Editing a minibinder against a SAM-dependent methyltransferase

The starting design is a 71-residue minibinder with three helices and a long loop, set against a SAM-dependent methyltransferase.

Target: MSRQKDDWYPTPSEAVHALLSNERFEPVIWEPAAGDGALAECCEKAGYKVVATDLNDYGYCQFGVDFLMEHRRRVDHLITNPPYKLAEQFITHAIHLGCTKHAWLLRLSFLEGIQRYWRLFSMNPPAKVYVFSRRLTIWRGDEEVTGSGTTAYAWFVWEADYCDDPVVRWLT

Starting design: QRRYSYAMLQWIELAAQIHRGGDVSAEAREILKHAFDPNDPDDNDDYDPDDPDDPNNPKGPDYQLILRLLQ

The binder's first helix meets target H93, H96, R119 and M123, and its second lies against W118 and R119. Its aspartate-rich loop reaches target Q115, R116 and Q89. All structures and binding effects here are computed predictions, not experimental findings.

Each design is compared with the parent, the best design so far. Edited positions always belong to the binder.

What happens with I to R at position 31, H to G at 34, A to F at 35 and N to D at 44? I31 and H34 rest on target W118, and I31 also on M123. A35 lies against target R119 and hydrogen-bonds to it through the backbone, while N44 grazes G113.

Result: The design is predicted to bind far worse, with no reliable placement on the target. Added charge, bulk and helix-loosening glycine could each disturb the fit around W118.

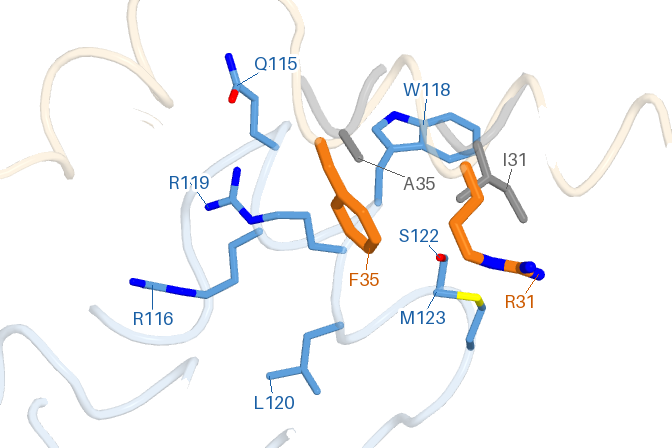
A to F at 35 and I to R at 31, overlaid on the parent's pose near target W118, R119 and M123, with old side chains gray, new ones orange and target residues blue. Each close-up shows one of several predicted models, with close polar atoms joined by dashes; the discussion ignores those that don't recur across predictions.

How about I to Q at position 31, H to A at 34 and A to F at 35? These residues again cover target W118, R119 and M123.

Result: The edits are predicted to be strongly deleterious, leaving no trustworthy pose. Avoiding glycine and new charges is not enough, so crowding by phenylalanine or lost packing on W118 may be responsible.

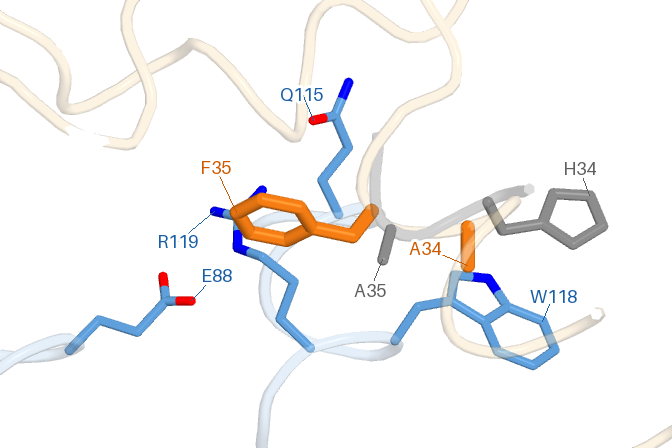
A to F at 35 and H to A at 34, overlaid on the parent's pose near target W118 and R119.

What follows from S to D at position 5, A to S at 7, N to D at 44 and D to G at 45? The old residues only brush target L68, T92, G113 and Y84, respectively.

Result: Predicted binding is far worse, and the pose is uncertain. Such faint contacts do not explain this, though the loop's shape may have changed.

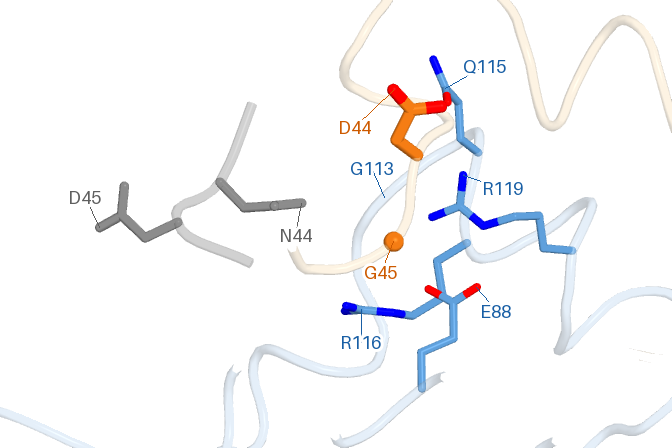
N to D at 44 and D to G at 45, overlaid on the parent's pose near target G113, Q115 and R116.

What does H to K at position 34 do alone? The histidine, in the second helix, lies against target W118.

Result: The edit is predicted to be beneficial, and this design becomes the parent. K34 keeps the W118 contact, although binder Q10 loses its hydrogen bond to target H96 and I31 leaves M123. Lysine's long chain and positive tip plausibly suit an aromatic ring, and it also favors a helix.

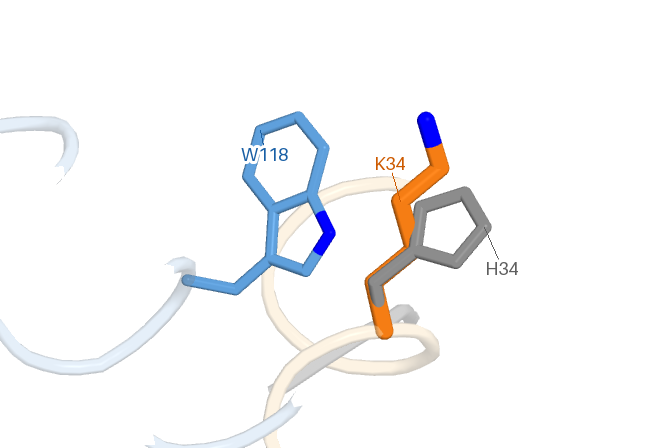
H to K at 34 beside target W118.

How does the parent take Y to W at position 4, A to G at 35 and F to Y at 36? Y4 skims target L68 and M69. A35 sits against target W118 and R119, and F36 against R119.

Result: It is predicted to bind much worse, without a dependable pose. Glycine removes a packing methyl group and may loosen the helix, but its effect is not isolated.

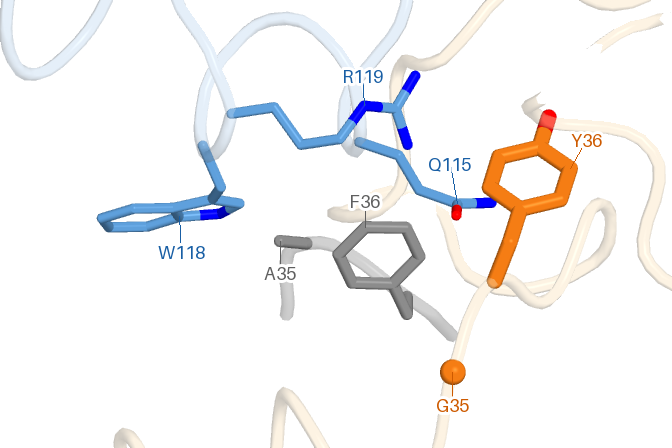
A to G at 35 and F to Y at 36, overlaid on the parent's pose near target W118 and R119.

What about Y to F at position 4, N to Y at 44, P to L at 55 and N to H at 56? Y4 scarcely reaches the target. N44 now hydrogen-bonds to target E112, P55 rests on L86 and Q89, and N56 hydrogen-bonds to Q89.

Result: The set is predicted to be strongly deleterious, and no clear pose emerges. Replacing a rigid proline and both hydrogen-bonding asparagines may unsettle the loop.

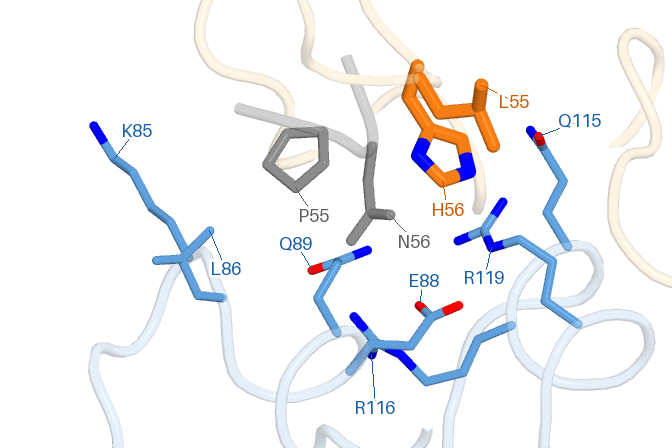
P to L at 55 and N to H at 56, overlaid on the parent's pose near target L86, E88 and Q89.

What comes of R to E at position 3, W to F at 11, K to G at 34 and A to F at 35? R3 lightly touches target L55, D66 and L68. W11 covers target R119 and M123, while K34 and A35 meet W118.

Result: Predicted binding falls sharply, with no credible placement. Glutamate could repel target D66, and the other edits all disturb packing on the helix carrying W118.

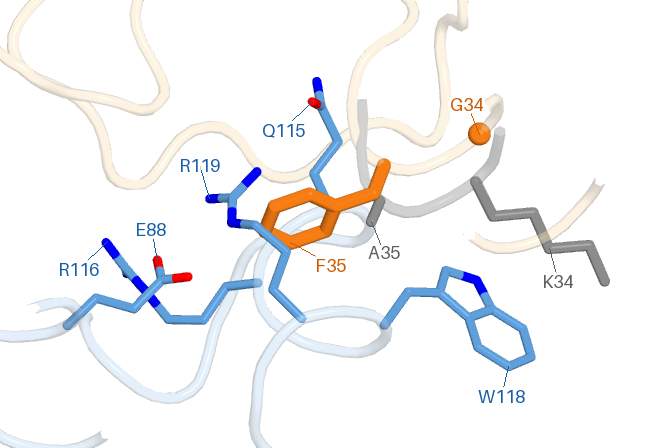
A to F at 35 and K to G at 34, overlaid on the parent's pose near target W118 and R119.

What is the effect of A to Q at position 35, F to T at 36 and D to H at 54? A35 and F36 lie against target R119, and D54 against K85.

Result: The design is predicted to bind worse. Q35 retains packing on target W118 and R119 and hydrogen-bonds to the W118 backbone, while H54 bonds to the K85 backbone. However, the backbone bond to R119 goes, T36 merely grazes Q115, and binder P55 leaves L86. The new bonds apparently do not repay these losses.

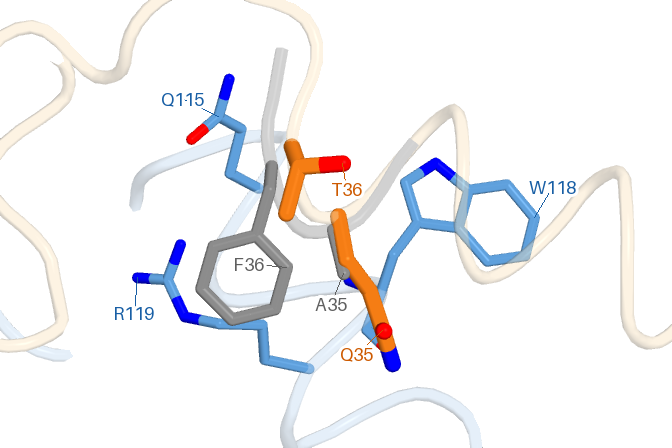
A to Q at 35 and F to T at 36 beside target Q115, W118 and R119.

How do Y to T at position 4, Y to W at 6 and D to N at 50 fare? Y4 brushes target L68 and M69, Y6 rests on H93 and H96, and D50 has no lasting contact.

Result: Together they are predicted to be beneficial and are carried forward. W6 lies against target H96, T4 and N50 make no stable contact, and binder R3 regains its packing on M69. The broad tryptophan ring may suit the histidine, but no edit can take sole credit.

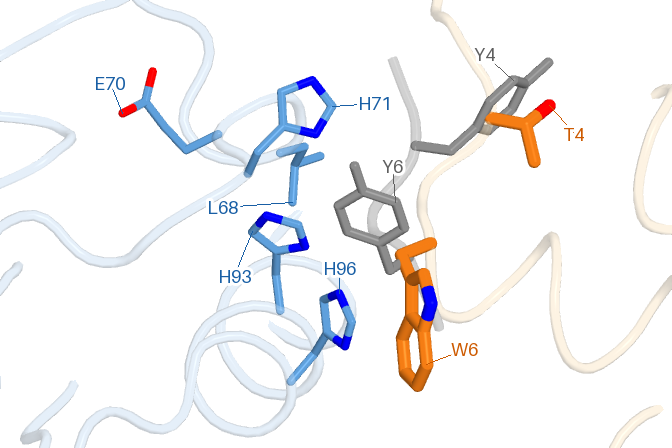
Y to W at 6 and Y to T at 4 near target L68, H71, H93 and H96.

What happens with R to K at position 3, A to N at 7, K to F at 34 and A to V at 35? R3 rests on target M69, A7 grazes T92, and K34 and A35 sit against W118.

Result: This design is predicted to bind far worse and has no reliable pose. Asparagine and branched valine are less suited to helices than alanine, which may contribute.

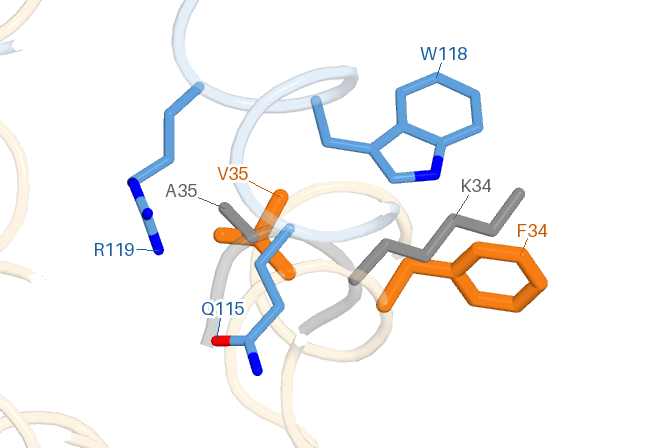
A to V at 35 and K to F at 34, overlaid on the parent's pose near target W118 and R119.

What does D to S at position 37 do? This loop residue hydrogen-bonds to target Q115 through its backbone.

Result: The edit is predicted to be neutral, so the parent stays. S37 keeps the bond, suggesting that the aspartate's charge is dispensable.

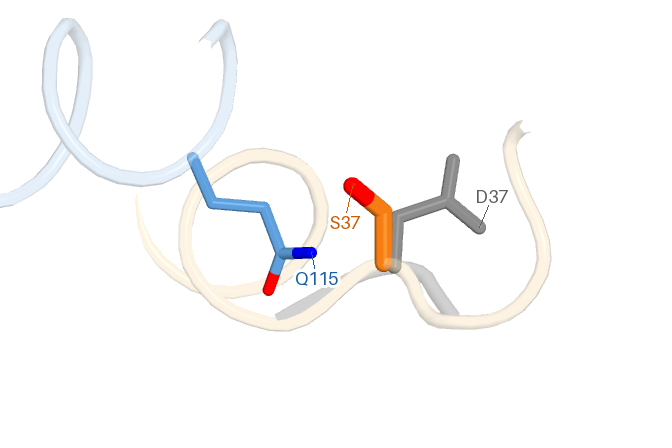
D to S at 37 beside target Q115.

How about R to K at position 2, A to V at 7 and D to N at 45? R2 has no lasting contact, and A7 skims target T92. In this parent, D45 lies against target G113 and Q115 and hydrogen-bonds to the I114 backbone.

Result: The combination is predicted to be deleterious. V7 gains packing on target T92 and H93, K2 stays free, and N45 only brushes Y84. Losing the loop's hold around I114 may outweigh the added packing.

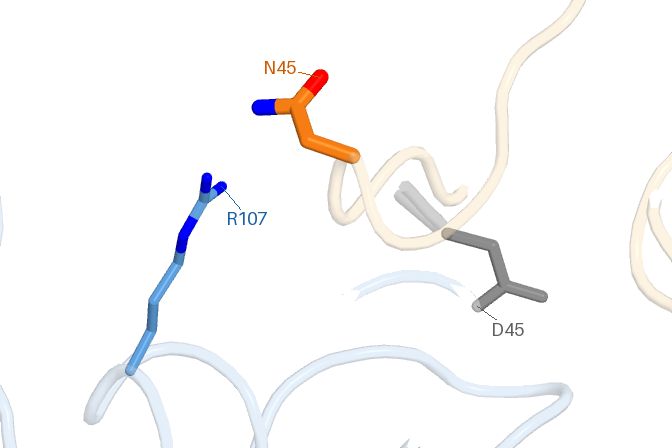
D to N at 45 near target R107, with the parent overlaid on the new pose.

What about D to T at position 37? Again the edited residue is one whose backbone bonds to target Q115.

Result: This design is predicted to bind worse. T37 hardly reaches target Q115, and binder D43 and D46 lose hydrogen bonds to Q115 and Y84, although R3 gains a salt bridge to D66. Since serine is tolerated, threonine's branch probably hinders the backbone shape needed here.

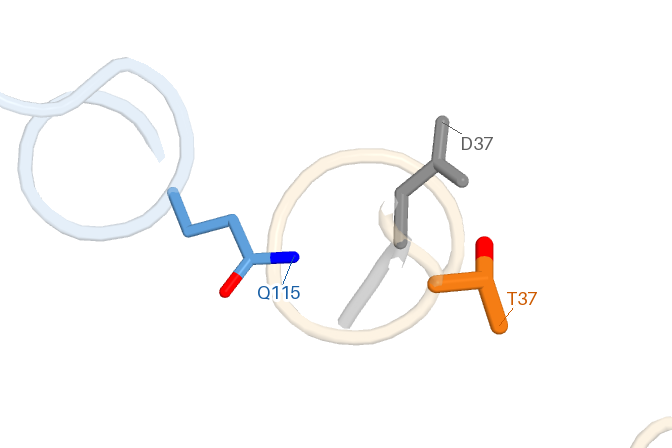
D to T at 37 beside target Q115.

What follows from S to D at position 5, K to E at 33, D to E at 43 and D to Q at 54? S5 now rests on target Q89, K33 has no stable contact, D43 hydrogen-bonds to Q115, and D54 lies against K85.

Result: The design is predicted to bind better and becomes the parent. D5 reaches target L68 as well as Q89, Q54 stays on K85, and E33 and E43 make no lasting contact. Binder D40 regains its backbone bond to Q115 and D42 its hold on G113 and I114, while D46 and D48 release Y84 and K85. A reseated loop may explain the gain. D5 also appeared in a much poorer design, so its own contribution is unclear.

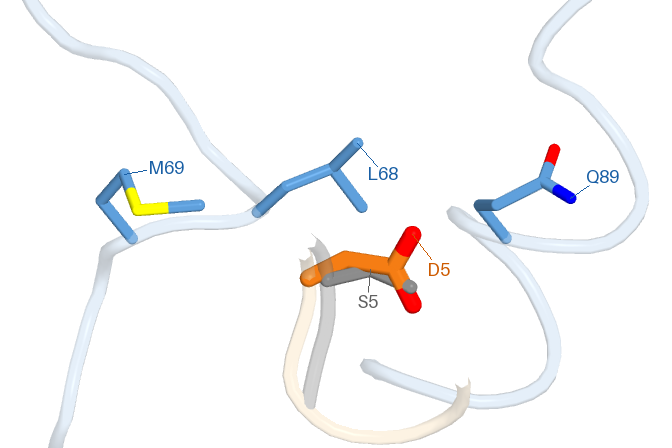
S to D at 5 beside target L68, M69 and Q89.

How do K to V at position 34, A to Y at 35, D to R at 46 and P to D at 55 fare? K34 meets target W118, A35 meets R119, D46 forms a salt bridge with R116, and P55 rests on L86 and Q89.

Result: They are predicted to be strongly deleterious, with no dependable pose. Arginine at 46 would turn attraction to target R116 into repulsion, one of several possible causes.

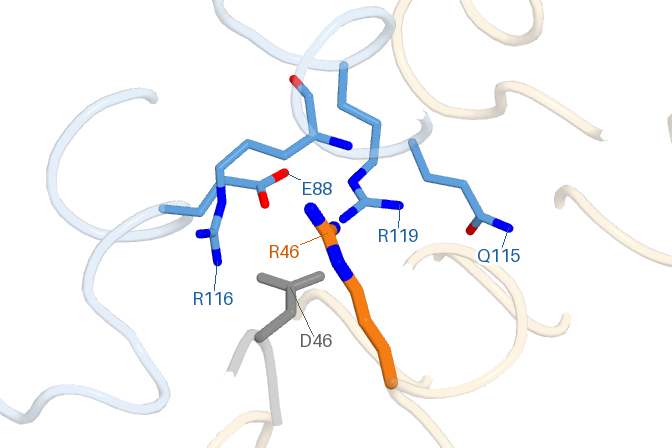
D to R at 46, overlaid on the parent's pose near target Q115, R116 and R119.

What is the effect of N to D at position 39, D to S at 40 and Y to F at 47? Only D40 has a steady contact, a backbone hydrogen bond to target Q115.

Result: Predicted binding is far worse, and the placement is uncertain. The contacts explain little, but these side chains may support the loop's fold.

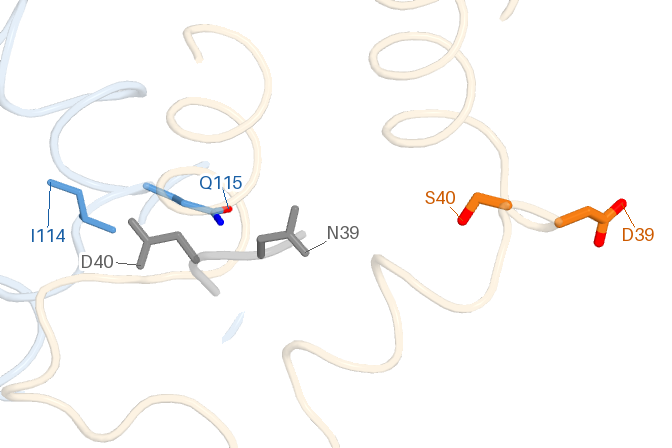
D to S at 40 and N to D at 39, overlaid on the parent's pose near target I114 and Q115.

The best design overall is the current parent, predicted to bind far better than the start, with a confidently modelled interface. It carries T4, D5, W6, E33, K34, E43, N50 and Q54.

Final design: QRRTDWAMLQWIELAAQIHRGGDVSAEAREILEKAFDPNDPDENDDYDPNDPDQPNNPKGPDYQLILRLLQ

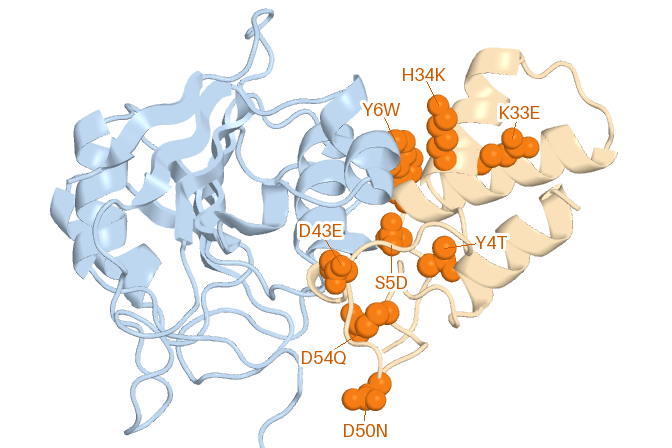
The whole final complex, with the target pale blue, the binder pale orange and side chains that differ from the start as orange spheres.

The predictions favor close packing on target W118, R119 and M123 by binder W11, I31, K34, A35 and F36. Lysine at 34 is the only gain shown by an edit made alone. Alanine looks safest at 35, since every design replacing it fares worse, though always alongside other edits. Near the binder's N terminus, the favored design puts an aromatic ring at 6 against target H96, with R3 on M69 and D5 on L68 and Q89.

In the loop, the predictions favor backbone bonds from 37 and 40 to target Q115, and aspartate at 42 against the backbone of I114 through R116. Acidic residues at 46 and 51 pair with target R116 and K85, while P55 and N56 hold the region around Q89. They weigh against threonine at 37 and, less directly, against glycine or aromatic residues at 34 and 35, positive charge at 46, and combined edits that may reshape the loop.